The target was a bacterial transglycosylase SLT domain-containing protein.

Target sequence: MLGALLVIDAPPVHFERGQGVVTTDEEVAATRIAVGAALRAHLRDRRSALSEEETERVIEAVLRSSRRYELDPYLVTAVLIVESDARPWAESGKGAIGLMQVMPHMAEKLPISGNLATIESNVEAGCFILADNIRRLGEARGISSYFWGRRIRGVAYLQKVQRARERVRAARAG

Starting antibody Fv, numbered sequentially along each chain: VH: QVQLVQSGAEVKKPGASVKVSCKAFGYTFTSAGLHWVRQAPGQGLEWVGWIVPLRGKARYAQKFQGRVTMTRDTSISTAYMELSRLRSDDTAVYYCARAESLVLYWFVSWGQGTMVTVSS VL: DIQMTQSPSSVSASVGDRVTIACQASQYVDGDLNWYQQRPGKAPQLLIYKASSLQSGVPSRFSGSGSGTDFTLTINSLQPEDFATYYCQQDYGAYDTFGGGTKLEIK

Predicted structure:
Amino acid sequence: MLGALLVIDAPPVHFERGQGVVTTDEEVAATRIAVGAALRAHLRDRRSALSEEETERVIEAVLRSSRRYELDPYLVTAVLIVESDARPWAESGKGAIGLMQVMPHMAEKLPISGNLATIESNVEAGCFILADNIRRLGEARGISSYFWGRRIRGVAYLQKVQRARERVRAARAG
Amino acid sequence: QVQLVQSGAEVKKPGASVKVSCKAFGYTFTSAGLHWVRQAPGQGLEWVGWIVPLRGKARYAQKFQGRVTMTRDTSISTAYMELSRLRSDDTAVYYCARAESLVLYWFVSWGQGTMVTVSS
Amino acid sequence: DIQMTQSPSSVSASVGDRVTIACQASQYVDGDLNWYQQRPGKAPQLLIYKASSLQSGVPSRFSGSGSGTDFTLTINSLQPEDFATYYCQQDYGAYDTFGGGTKLEIK
């Protein structure tokens, strides 16, 4: 399967996912800036108590885990925002934990080291699950399955994630 | 068309080790966890452990900690289970089983089984 | 470890009968309970995953229900090929466990 990040006013240059585009130093730097800008804007809007040190850890966790699992870092940022408002301390009524809202019993079964309550391990666990969903189902259904599980019953979650993703992309170029 | 083909029957003495192989066909080997389940004659199913072929990390049932090692060779789509310090109650058919995915854990494909007999 | 208790251990029934097999977990497993059929001398085969979802190719006379700790497999209108041993399995915890099995025999 071949996919590419599209350039706004030109036909897309052909790039394979997990290849060329995200491996250039300029592209990596632009991605980090966009992720950071989008995340900081969201945190400010929500009046988050997240420290600058923790914010940098979130950015680095997003970049590292998206690279490791061959995910679009803008997608990972979007899911993290939708799931927890980018709050590492978030806990749902059903016990989902952290930035990517991972269930604790899932963490025990995943081949991920570290404590699910940490920024780094939580983002990696979420990315592992998201990547498995996308590999199995394709991107749209894989994103939906992160919320719905095996039986997708609606499009609202996918639409929410894609809207957030476009906001993150917009922060890249201004 | 998914198929898991296991190595042949083994007869071992107590104290020895056995290594059973499971070769995968018809799917991307690294896309799902591979589990090992055994069944002693006339008995039920017992989970031994699993390996994630993508990263090679394995997890073992507590009963087998320290005696079992699970490995894989992704270049030939093959998983291995080695059980050491064998005793007579390790006599069983050993199955490999493919999970639905890396995060969905029900077993959608099973190998034919490998009989391991431990006798003096 | 989460212990799985199946009942009954065996049942005799005739073609056309309805049979119900129970499985109880020693602790909460949500809906992460699967059912397998094993014919003599054969590897197990998946029937039902996630408590109530039929695997592809499994006849609709098989159904599963339950959540939490108490689960049921139901076979409506038994067919000759349904005489086998049935196992439940939880995949909620870090370590999978199976029930002891229920042997379904022809009366």

All structures and all gains, losses and ties in binding were computed, not measured.

## Variant 1: VH Gly33Arg

VH Gly33, in CDR-H1, had no lasting contact with the target. With arginine there, predicted affinity fell far below that of the starting design, which remained the reference. The variant could not be placed reliably on the target, leaving the cause unclear.

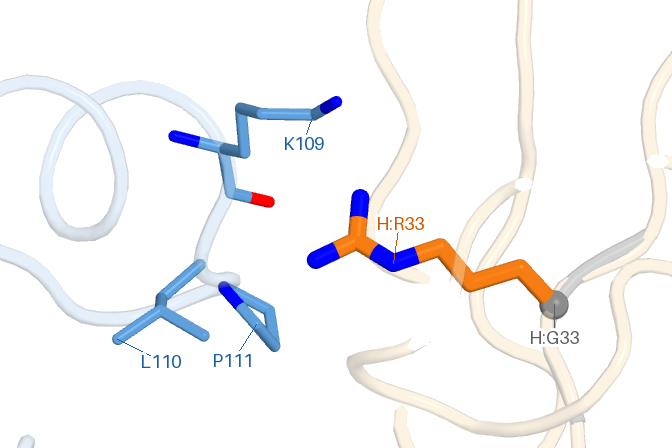
VH Gly33Arg overlaid on the reference pose near target Lys109, Leu110 and Pro111, with the old residue gray, the new orange and the target blue. In every panel, a dashed line is a polar contact in that particular model; only those that persist from model to model count as bonds in the text.

## Variant 2: VH Ser101Thr

VH Ser101, in CDR-H3, hydrogen-bonded to target Asp132. The threonine variant was predicted to engage the target less strongly than the reference did. Its pose was uncertain, but since threonine keeps the hydroxyl, the added methyl may have fitted poorly.

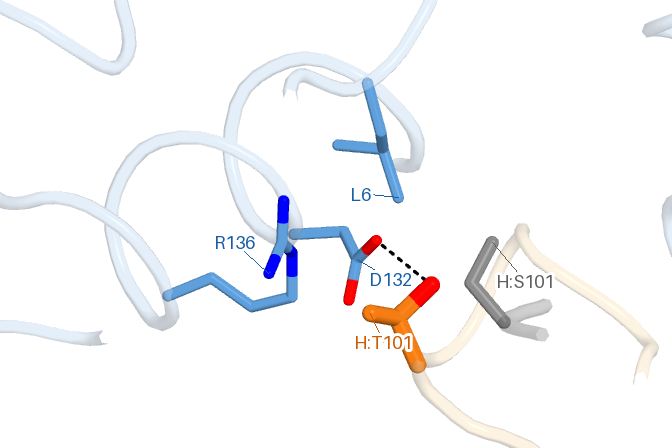
VH Ser101Thr beside target Asp132 and Arg136.

## Variant 3: VH Ala58Thr

VH Ala58, in CDR-H2, made no consistent target contact. In the presence of threonine, modelled binding appeared greatly enhanced, and this variant became the reference.

Threonine made no consistent contact either. Elsewhere, VH Arg59 and the VH Val103 backbone gained hydrogen bonds to target Lys109, and VH Glu100 met target Arg136, while VH Leu102 stopped packing against target Asp132. The benefit was probably indirect, perhaps through loop positioning.

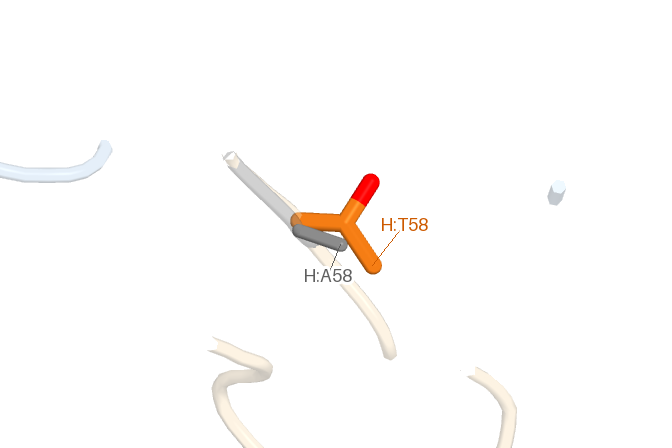
VH Ala58Thr, with the earlier binder overlaid on the new pose.

## Variant 4: VL Tyr92Gln

VL Tyr92, in CDR-L3, rested against target His105. Carrying glutamine, the binder formed a far weaker predicted interaction than the reference. No dependable pose emerged, but a flexible amide plausibly could not replace the ring's broad packing surface.

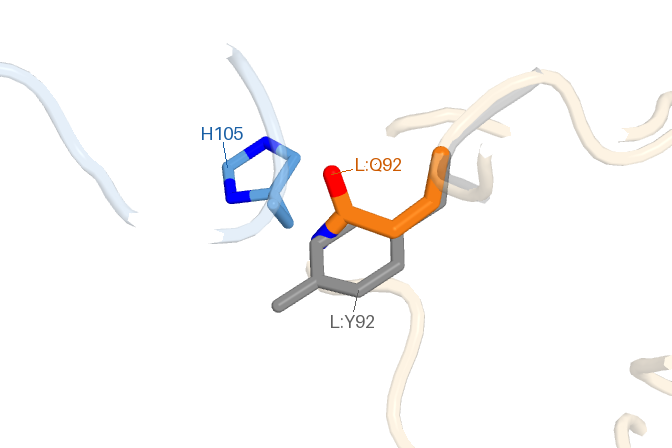
VL Tyr92Gln overlaid on the reference pose beside target His105.

## Variant 5: VH Arg55Leu/VL Lys50Glu

Both original residues faced a like charge: VH Arg55 in CDR-H2 touched target Arg68, and VL Lys50 in CDR-L2 touched target Arg150. The pair was a predicted improvement and was carried forward.

The leucine packed against target Pro111 and Phe128, while the glutamate formed a salt bridge with target Arg150. Each probably traded repulsion for a favorable contact, although their contributions were not separated.

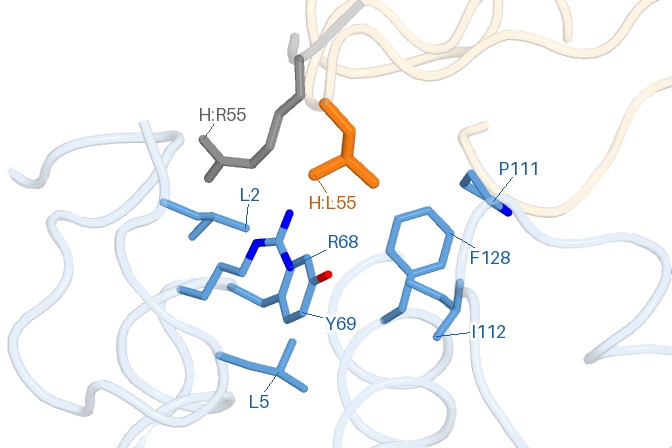
VH Arg55Leu among target Arg68, Pro111 and Phe128.

## Variant 6: VH Leu54Ile/VH Glu100Asp

VH Leu54 in CDR-H2 touched target Val13, and VH Glu100 in CDR-H3 lay against target Arg136. Together, the mutations were expected to weaken the complex and were not kept.

The isoleucine reached target Val13 and His14, while the aspartate left Arg136 and hydrogen-bonded through its backbone to target Arg135. Among other rearrangements, VH Leu55 lost target Phe128 and VH Val103 lost target Ile129. That lost hydrophobic packing may have outweighed the new contacts.

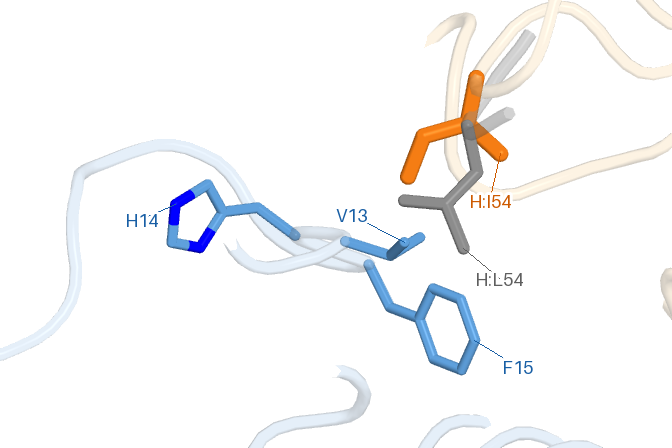
VH Leu54Ile near target Val13, His14 and Phe15.

## Variant 7: VH Leu102Ala

VH Leu102, in CDR-H3, contacted target Phe128 and Asp132, with a backbone hydrogen bond to the latter. Predicted affinity was retained with alanine, and the reference stood. Alanine preserved the backbone bond and the Phe128 contact, suggesting that leucine's extra bulk added little.

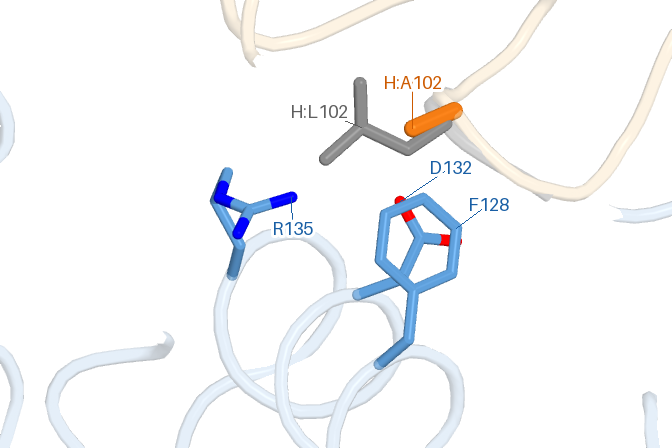
VH Leu102Ala beside target Phe128, Asp132 and Arg135.

## Variant 8: VH Ser31Arg

VH Ser31, in CDR-H1, only grazed target Asp132 and Arg135. The arginine variant was computed to engage the target about as strongly as the reference and was set aside. It formed a salt bridge with target Glu16, whose value may have been offset by desolvating and ordering a long side chain.

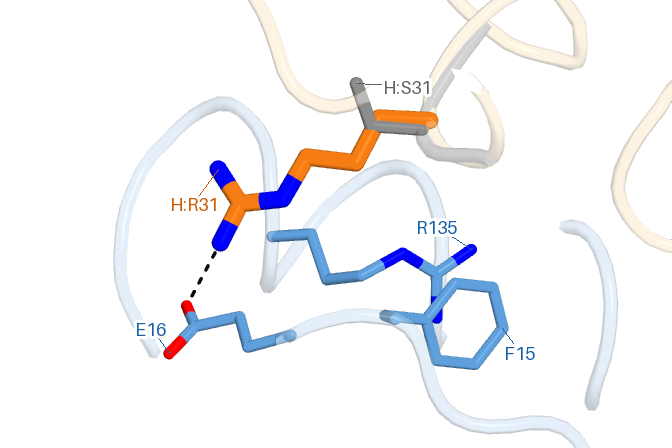
VH Ser31Arg near target Phe15, Glu16 and Arg135.

## Variant 9: VH Gly33Arg

VH Gly33 still lacked a stable target contact in the current reference. With arginine in this background, predicted binding appeared enhanced, and the variant became the reference.

The arginine hydrogen-bonded to the backbone of target Lys109, while VH Arg59 and VH Val103 lost their bonds to that residue. VL Asp32 gained a salt bridge to the same lysine, and VL Tyr92 a backbone hydrogen bond to target His105. Given the opposite result in variant 1, the intervening mutations probably helped accommodate the arginine.

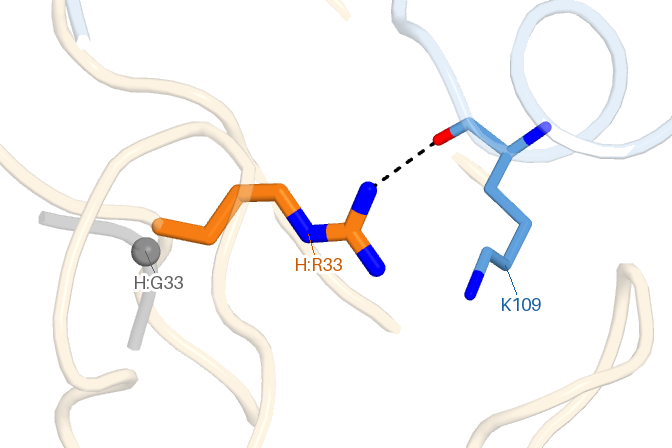
VH Gly33Arg beside target Lys109.

## Variant 10: VH Tyr105Phe

VH Tyr105, in CDR-H3, leaned on target Lys109. Carrying phenylalanine, the binder roughly matched the reference in modelled affinity, so tyrosine stayed. The ring still met Lys109 and also touched target Met106, suggesting that the hydroxyl was dispensable.

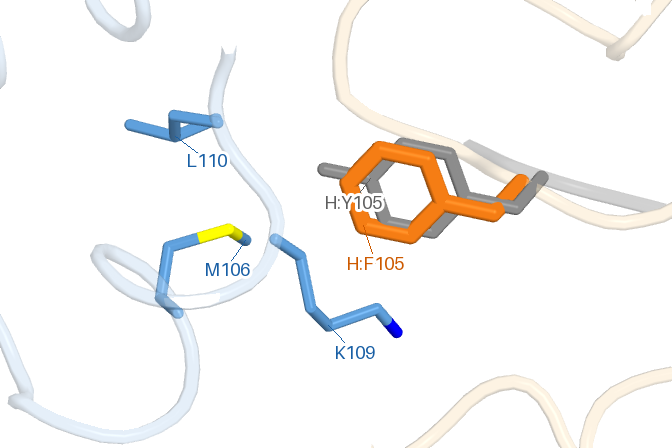
VH Tyr105Phe near target Met106, Lys109 and Leu110.

## Variant 11: VH Arg33Gly/VH Leu54Ala

VH Arg33 bonded to the backbone of target Lys109, and VH Leu54 now rested on target Tyr69. The double mutation was a predicted setback.

Glycine lost the hydrogen bond, and alanine merely brushed target Val13 and His14. The binder shifted, separating VH Leu55 from target Phe128. Either truncation could have contributed, though the result agreed with arginine's benefit in variant 9.

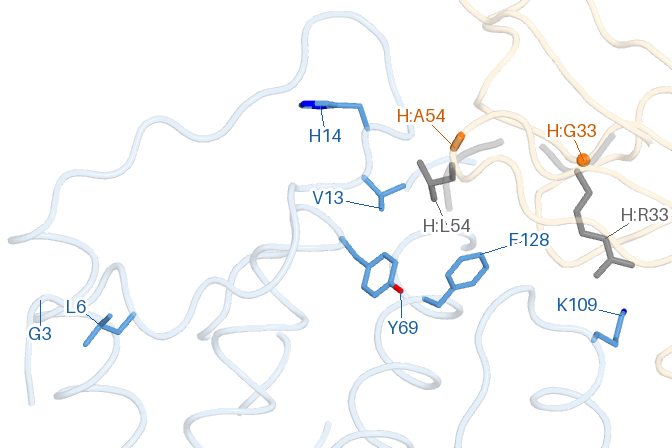
VH Arg33Gly/VH Leu54Ala with target Val13, His14, Tyr69 and Lys109.

## Variant 12: VH Leu55Ile/VH Val103His

VH Leu55 touched target Pro111 and Phe128, while VH Val103 in CDR-H3 nestled against target Phe128, Ile129 and Asp132. These mutations were expected to weaken the complex greatly.

Histidine added hydrogen bonds to target Asp132 and Asn133, but both mutated residues lost Phe128. The polar gains apparently could not replace that packing, and neither mutation could be blamed alone.

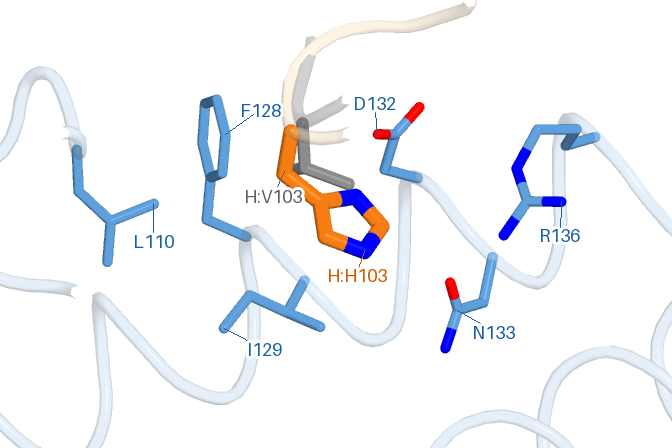
VH Val103His among target Phe128, Ile129, Asp132 and Asn133.

## Variant 13: VH Ser31Phe

In this reference, VH Ser31 lay against target Arg135. Computed affinity was essentially retained with phenylalanine, and serine stayed. The ring simply kept the same contact. Together with variant 8, this suggested a tolerant position.

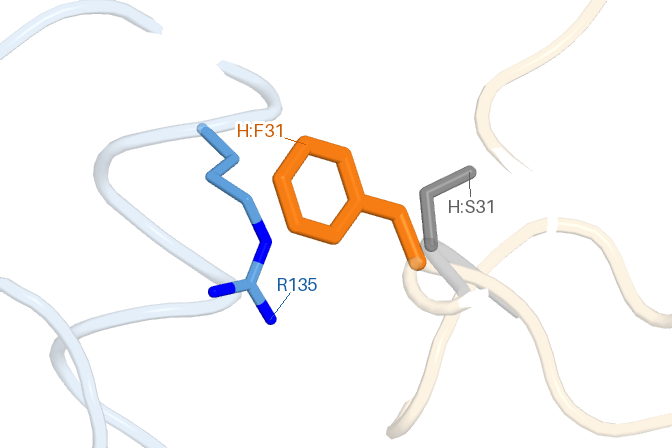
VH Ser31Phe beside target Arg135.

## Variant 14: VH Val103Tyr

VH Val103 combined packing against target Phe128, Ile129 and Asp132 with a backbone hydrogen bond to that aspartate. The tyrosine variant was predicted to engage the target far less strongly than the reference did. It had no reliable pose, but a large ring may have overfilled a space suited to valine.

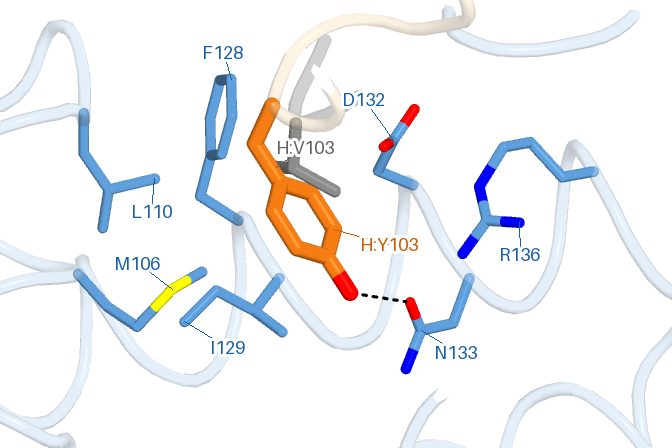
VH Val103Tyr among target Phe128, Ile129 and Asp132.

## Variant 15: VH Leu102Phe

VH Leu102 still sat against target Phe128 and Asp132. In the presence of phenylalanine, modelled binding appeared sharply diminished. The binder's placement was uncertain, but since alanine had been tolerated, crowding by the rigid ring seemed a reasonable explanation.

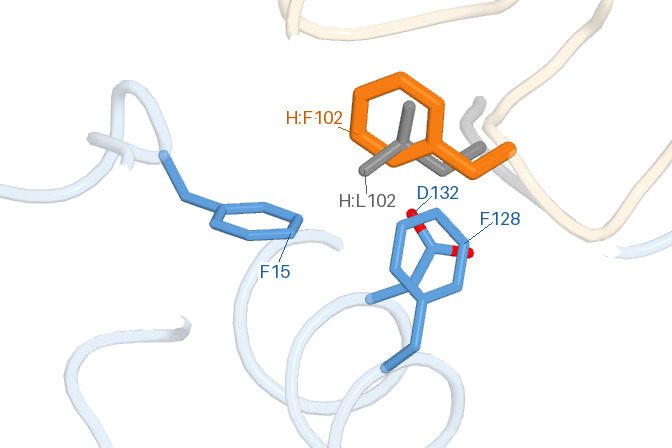
VH Leu102Phe near target Phe15, Phe128 and Asp132.

## Variant 16: VH Leu55Asp/VH Leu104Met

VH Leu55 covered target Pro111 and Phe128, and VH Leu104 in CDR-H3 touched target Arg136. Carrying both mutations, the binder formed a much weaker predicted interaction than the reference. No trustworthy pose was available. A charge against the nonpolar patch was plausibly costly, although methionine may also have contributed.

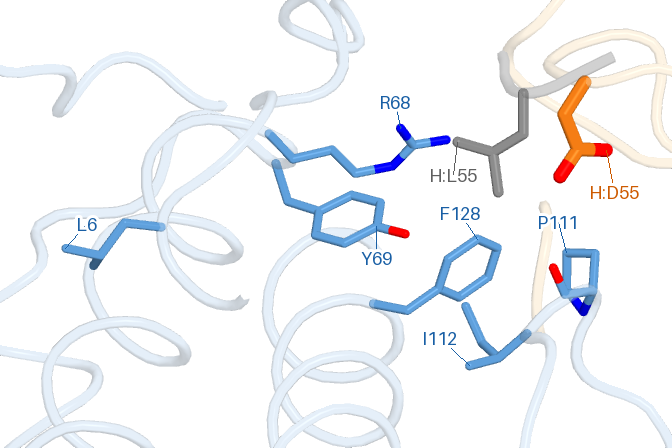
VH Leu55Asp near target Arg68, Pro111 and Phe128.

## What the predictions favored

The best design was variant 9, which carried VH Gly33Arg/VH Arg55Leu/VH Ala58Thr/VL Lys50Glu and was predicted to bind far better than the starting design.

Its sequence: VH: QVQLVQSGAEVKKPGASVKVSCKAFGYTFTSARLHWVRQAPGQGLEWVGWIVPLLGKTRYAQKFQGRVTMTRDTSISTAYMELSRLRSDDTAVYYCARAESLVLYWFVSWGQGTMVTVSS VL: DIQMTQSPSSVSASVGDRVTIACQASQYVDGDLNWYQQRPGKAPQLLIYEASSLQSGVPSRFSGSGSGTDFTLTINSLQPEDFATYYCQQDYGAYDTFGGGTKLEIK

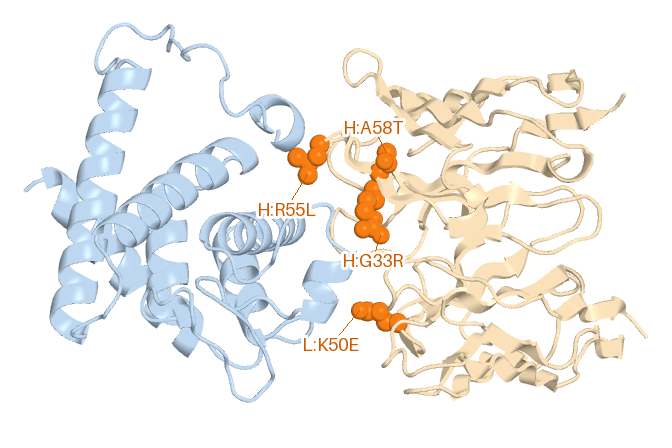
The final complex, with the target pale blue, the binder pale orange and side chains that differ from the start as orange spheres.

The predictions favored aliphatic side chains against the target's Pro111, Phe128 and Ile129 patch: leucine at VH 55, valine at VH 103, and leucine or alanine at VH 102. Beside them, target Asp132 took hydrogen bonds from VH Ser101 and the CDR-H3 backbone, while VH Leu104 covered target Arg136.

Target Lys109 was best served by VH Arg33 at its backbone, an acidic partner in VL Asp32 and an aromatic ring at VH 105. The models also favored tyrosine at VL 92 against target His105, glutamate at VL 50 opposite target Arg150 (tested only alongside VH Leu55), and threonine at VH 58 despite its lack of direct contact. VH Arg33 helped only once the other three mutations were present, whereas VH 31 tolerated very different side chains.

The predictions argued against aromatic bulk at VH 102 or 103, threonine at VH 101 and glutamine at VL 92. Less directly, paired mutations argued against charge at VH 55, like charges facing target arginines, and giving up packing against target Phe128.